# Binding the strand edge of a flavodoxin-like domain

An exposed strand edge offers backbone hydrogen bonds, but water can satisfy those too. A binder has to replace them while also accommodating the greasy and charged side chains on either side. That was the problem posed by this target, a bacterial flavodoxin-like domain-containing protein. All structures here were computed, and the effect of each edit was inferred from predictions rather than measured.

Target sequence: MAKVLIAYASRTGKTETIANYIAEGVRFTGNEVEVKKISDIKDGAELAGYDGYIFGSPTYHRNMTGGMQQFLFKAENAGLAGKLAGAFGSYTHSGDAPGIIMDTMTHVFKMKPAELGSMNLLEDQVNTPDGIKAGQDYGRTVAGEL

Starting binder: RRRLVVNLSGMTPDERRAAIRRLSRHLMSSRGYQISITPSDDGVVSAAVMRGGRQVARERAASATDALLKALERL

The two are predicted to dock like this:
């Protein structure tokens, strides 16, 4: 049984909702999952002890939120190399944040990217059956690699 | 221009998934690719493979895994 951390930034609750869908997908595999706002993670030491890490942010101005950028700075020294990485986010016009997050996790933190890459979800789809299924399937598939 | 040759002929479903996992991870880790999945309006999933800011493959299927497999087979 592996342990997964889902850490997210969210302003309107949309990215938080996706995080919870992904968490349910992880639970379908019989793995443990914790879902945390990045504001509740004070330093990189709190990132220790997981086998998989899934980070999420909405896209703002073709980028992740400033809070997520600061969080990734803290995470650089957390010893994540070799751990499984996933990334996700909500968007309205462009969904650039998850790809940028995954690039950081892969190339700066030297993590192992999930085979599906990152997941984008249009904000209008978040509270739909397709959105629920997409989040749960992403969580199940990523955690299935553990 | 580089082309990736993926030979899935004769593989069991498990061997095929392992090959896709190796290729997907290799592309992202070592070759500068981004891979993303996005649900579609019609209940299917789109998988996009990007390199250098350009889409180099995109496919749709009933699942994210199948969409990704189809996209990688186009490379």

The binder had 75 residues, so every residue numbered higher belongs to the target. Binder strand 1 paired with the target's S118 and N120, helix 1 lay against the loop around E115, and helix 2 rested on L116. The starting design served as the current lead until a variant improved on it.

## Strand 1 and the flanking helices

With S29N, I37L and A64G, predicted binding was much weaker. I37 and A64 had both packed against L116, while S29 only grazed the target. Glycine may have loosened helix 2, but the variant had no reliable pose to inspect.

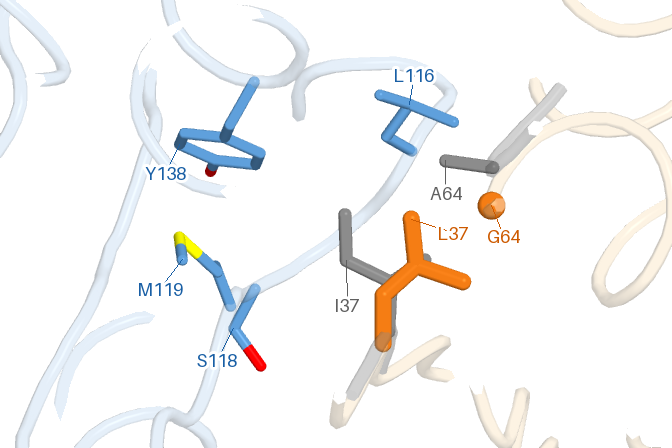
I37L and A64G near L116, S118 and Y138, with old side chains in gray, new ones in orange and target residues in blue. In every panel, a dashed line is a polar contact in that particular model; the discussion ignores those that don't recur across predictions.

S29A with Q34R was also expected to be a far weaker binder. Q34 had lain against G99 and hydrogen-bonded to D103. Arginine could in principle pair with that aspartate, but the placement was too uncertain to explain the loss.

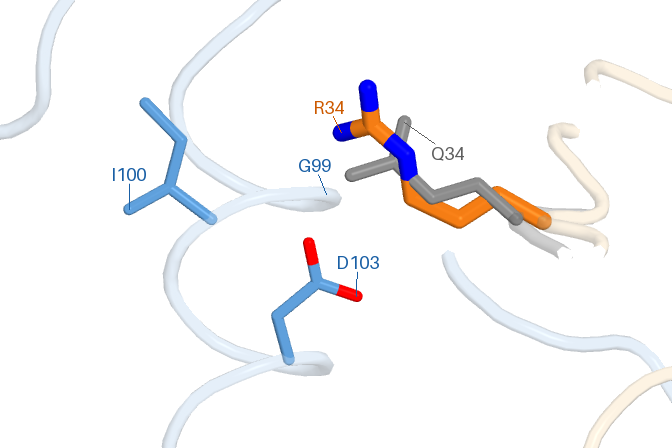
Q34R beside the target's G99, I100 and D103.

Q34P and D41Y were predicted to diminish binding sharply, again leaving the pose unresolved. D41 had been peripheral. Proline lacks both glutamine's side-chain amide and a backbone NH, so it plausibly suited strand 1 poorly.

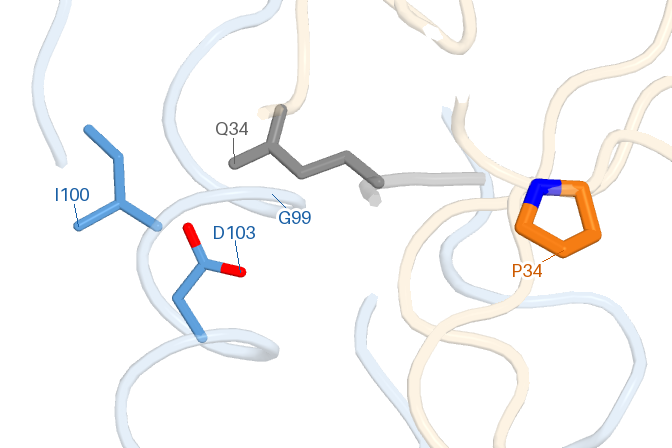
Q34P, overlaid on the earlier pose, near G99, I100 and D103.

Combining R21F, M28L and Q34R made the modelled interaction much weaker. Phenylalanine could not keep R21's salt bridge to E115, and M28 had covered P113, E115 and G117. Without a dependable pose, the blame could not be divided.

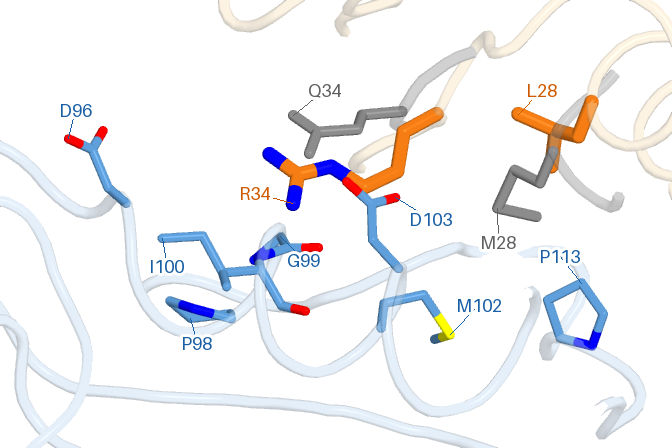
M28L and Q34R, overlaid on the earlier pose, near G99, D103 and P113.

Predicted affinity fell steeply with I35T, A62Y and T65G. T35 kept the backbone pairing with S118 but lost isoleucine's packing on G117, and Y62 found no steady partner. Binder D41 also came near the like-charged D130, so several causes were possible.

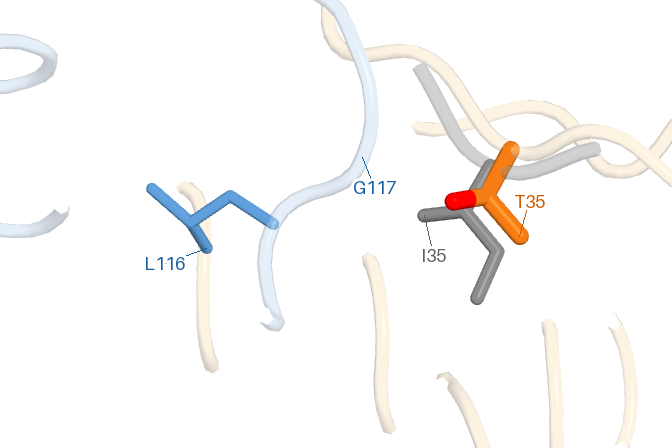
I35T beside the target's L116 and G117.

## Helix 1 and the edges of the interface

R25L with G43Y gave far weaker predicted binding and no trustworthy pose. R25 had packed on K112 and P113 and formed a salt bridge with E145, which leucine cannot do. Replacing a flexible loop glycine near D130 may also have hurt.

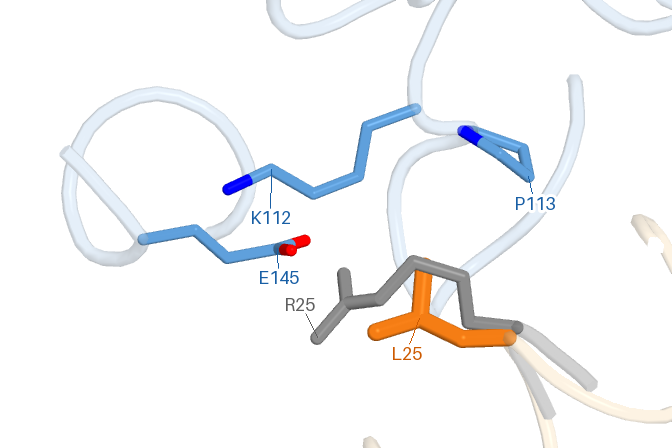
R25L, overlaid on the earlier pose, near K112, P113 and E145.

R25Q with D41R was predicted to boost binding, and this variant became the current lead. Q25 kept the packing, added E115, and hydrogen-bonded to E145 and the P113 backbone. R41 only skimmed D124, Q125 and D130, but a positive charge may have suited that acidic patch. Either edit could have supplied the gain.

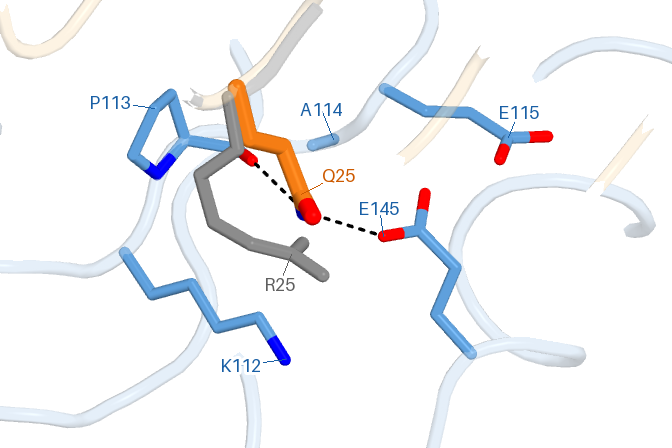
R25Q among K112, P113, E115 and E145.

S29A, S40D and L68M left predicted binding about the same, and none was kept. A29 settled on P113, the D40 backbone bonded to Q125, and M68 reached E115 as well as L116. Binder I35, meanwhile, lost its packing on G117.

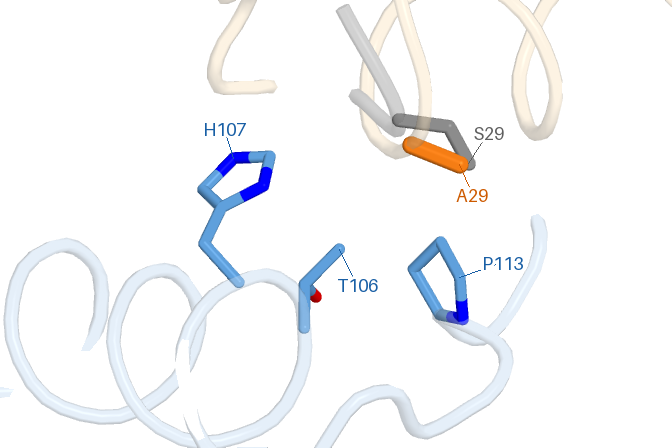
S29A near T106, H107 and P113.

Predicted affinity was likewise essentially unchanged by T38A and T65L. Before and after, position 38 just brushed Y91 and N120, and position 65 brushed L116, which probably explained the tolerance.

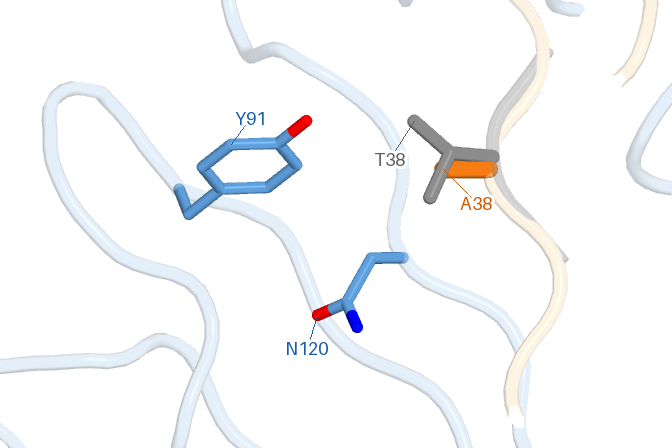
T38A beside Y91 and N120.

The variant carrying R17E and S36Y was expected to bind much more weakly. Both original residues made only glancing contact, and no firm pose emerged. Glutamate may have been repelled by E115, or tyrosine may have crowded the strand pairing.

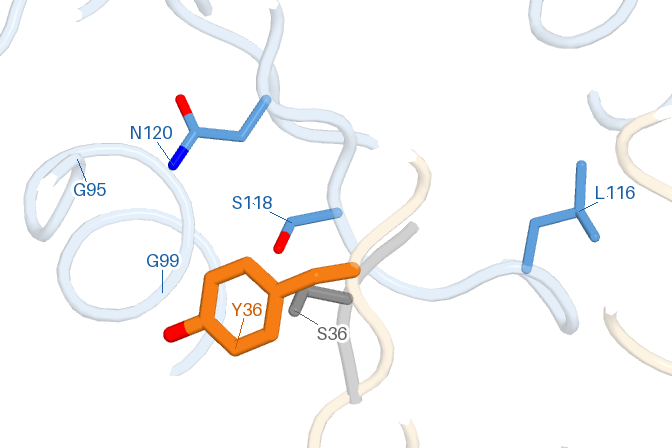
S36Y near G99, L116, S118 and N120.

## The target's helix at K133–Y138 and the adjoining strand

With S40L, V45Y and A64M, the modelled interaction got stronger, and all three edits passed into the current lead. V45 had made no steady contact, whereas Y45 packed on A134 and D137 and hydrogen-bonded to K133 and D137. M64 extended from L116 to A134, D137 and Y138, and the L40 backbone bonded to Q125. The longer side chains at 45 and 64 seemed to cover a surface previously out of their reach.

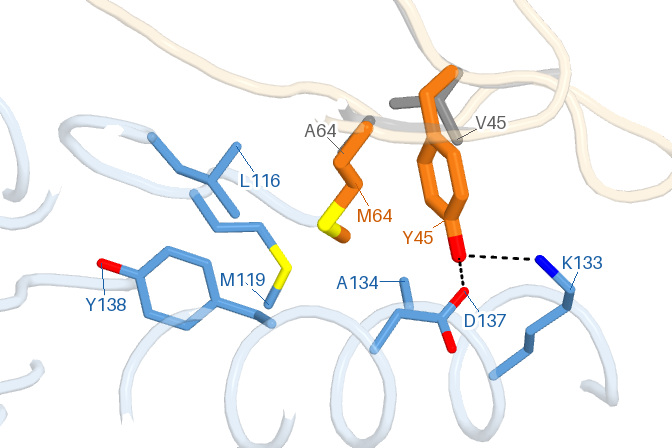
A64M and V45Y against L116, K133, A134, D137 and Y138.

R31A, Q34H and I37F decreased predicted affinity. H34 still bonded to D103 but left G99, and A31 lost a faint contact with H107. F37 preserved the strand pairing, yet binder L68 came off L116, perhaps displaced by the ring.

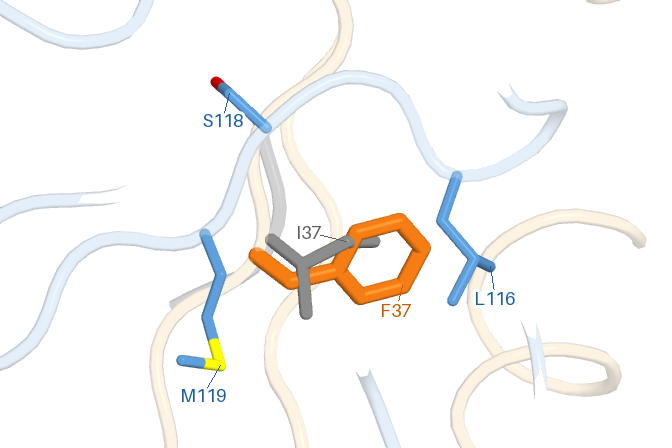
I37F beside L116, S118 and M119.

L40Q with Y45L was expected to be a much weaker binder. Q40 retained the backbone bond to Q125, while L45 lost all of tyrosine's contacts with K133, A134 and D137. That pointed to the missing ring and hydroxyl as the likelier cause.

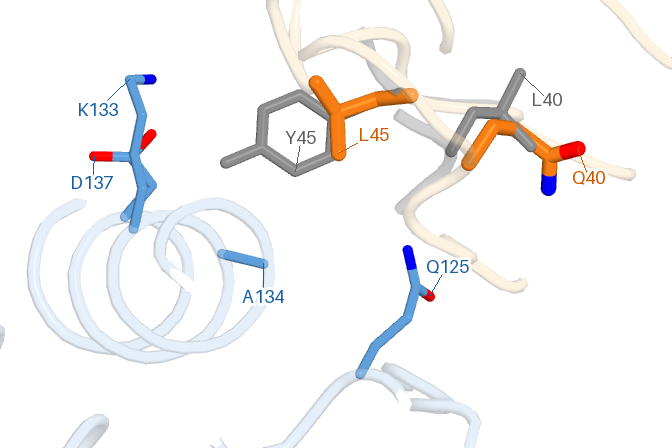
Y45L and L40Q near Q125, K133, A134 and D137.

## The surface from D103 to E145

Predicted binding was weaker with I20F, R21S and Q34E. F20 and S21 both engaged E115, and binder R17 gained a salt bridge to it. E34, however, lost the hydrogen bond to D103, and placing one carboxylate near another probably carried a cost.

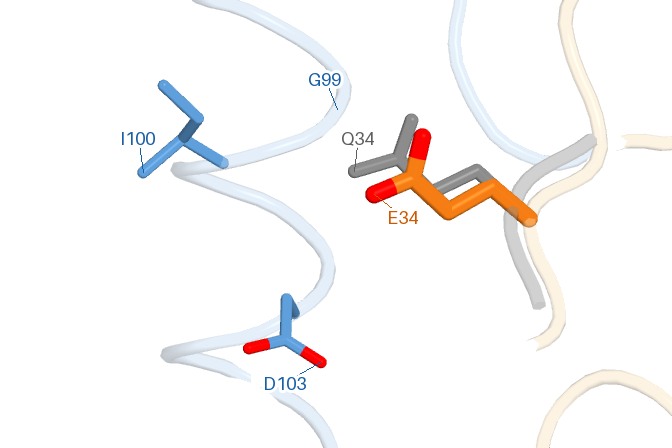
Q34E near G99, I100 and D103.

M28V, D42S and A62Y made little difference to the modelled interaction and were not retained. The shorter V28 gave up E115 and G117 but kept P113 and its backbone bond to H107. S42 kept a backbone bond to D130 without aspartate's like charge, so losses and gains may have cancelled. Position 62 still scarcely met K133.

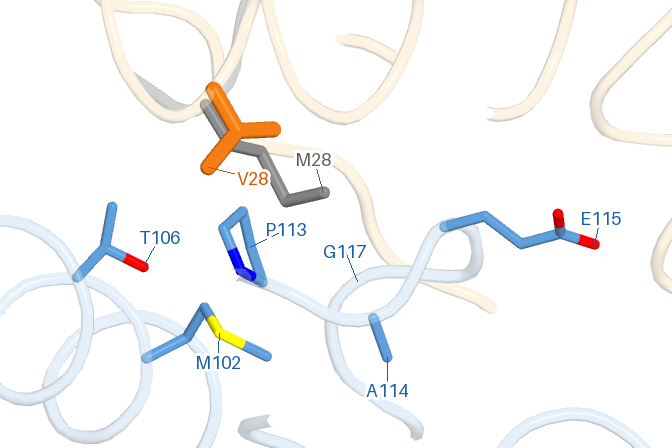
M28V near P113, E115 and G117.

Q25M, Y45V and L68Q were predicted to diminish binding greatly. M25 packed on K112, P113 and E115, but V45 no longer held the target's helix. Q68 exchanged packing on L116 for a bond to the E115 backbone, and binder M28 lost its bond to H107. Both flanks appeared to have loosened.

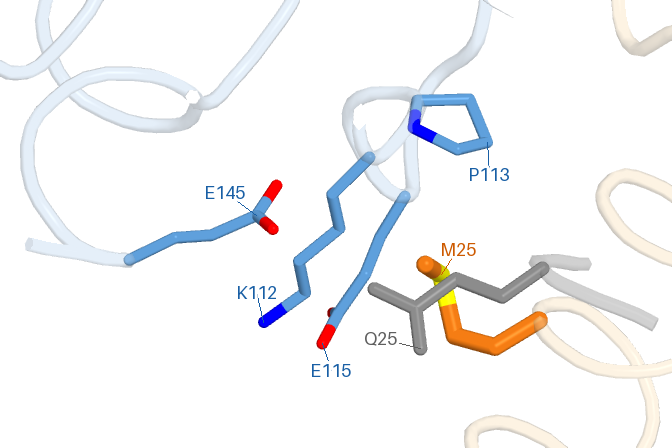
Q25M among K112, P113, E115 and E145.

With S24Y and Y45P, predicted affinity dropped heavily and the binder could not be placed reliably. The small S24 had bonded to the E115 backbone, where tyrosine may not have fitted. Proline removed the Y45 side chain and could also have distorted strand 2.

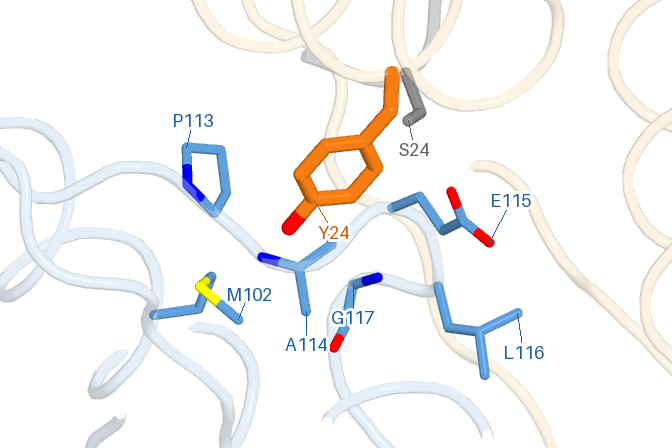
S24Y, overlaid on the earlier pose, near P113, E115, L116 and G117.

Q25Y with I37Y made predicted binding far weaker. Y25 packed on K112 and P113, and Y37 kept both L116 and the strand pairing. The contacts did not explain the loss, though aromatic bulk may have been awkward at either position.

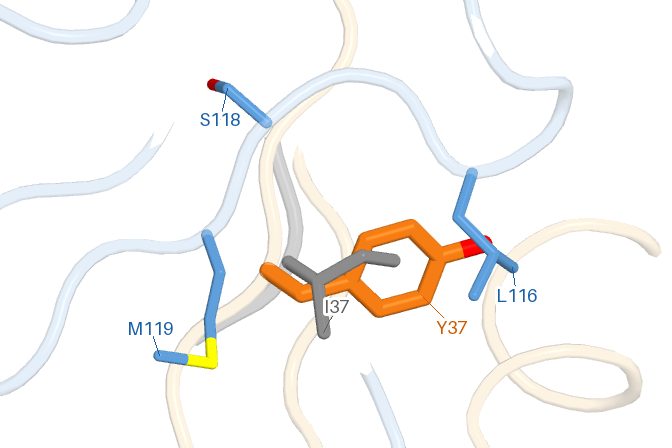
I37Y beside L116, S118 and M119.

Q34R with L69G increased predicted affinity, and the variant became the current lead. R34 packed on G99 and D103, replacing glutamine's hydrogen bond with a salt bridge. Position 69 had no steady target contact before or after, though an indirect effect was possible. Q34R had earlier appeared in two variants predicted to bind far more weakly, so its value may have depended on the accompanying edits or on the better-anchored lead.

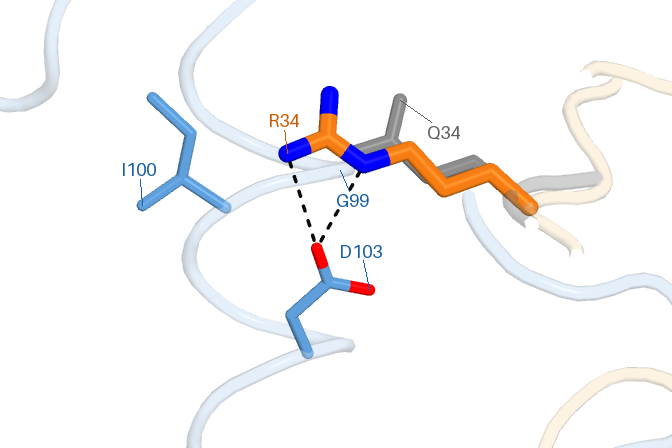
Q34R against G99, I100 and D103.

## What the site asks of a binder

That variant was the best overall, with a confidently modelled interface and much stronger predicted binding than the start. It carried R25Q, Q34R, S40L, D41R, V45Y, A64M and L69G, none of them tested alone.

Final binder: RRRLVVNLSGMTPDERRAAIRRLSQHLMSSRGYRISITPLRDGVYSAAVMRGGRQVARERAASMTDALGKALERL

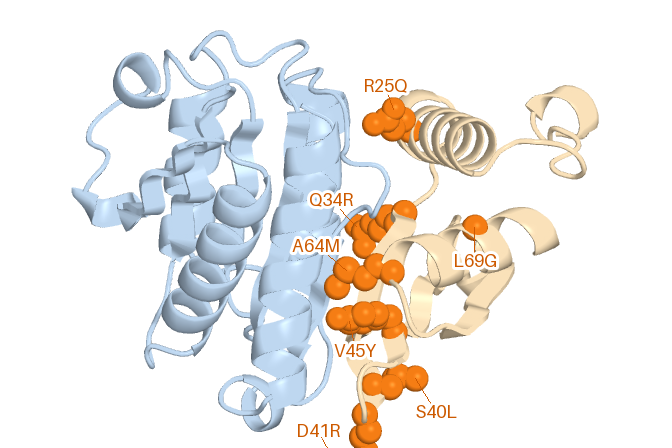
The final complex, with the target in pale blue, the binder in pale orange and side chains changed from the start as orange spheres.

The predictions favored a binder strand pairing with S118 and N120 through isoleucines 35 and 37, with aliphatic side chains at 37, 64 and 68 gathered around L116. Against the target's helix, they favored a long, flexible methionine at 64 and a tyrosine at 45 that could both pack and hydrogen-bond. Every variant that replaced that tyrosine fared much worse.

Around this core, the preferred design met the target's acids with hydrogen-bond donors: R17 and R21 at E115, R21 and Q25 at E145, and R34 at D103. It kept a small serine at 24 and a nonpolar residue at 28 against the P113–G117 loop, while peripheral positions 38 and 62 tolerated change. With the caveat that edits always came in groups, the predictions argued against acidic residues facing E115 or D103, proline in the strands, and aromatic rings at 24, 36 or 37.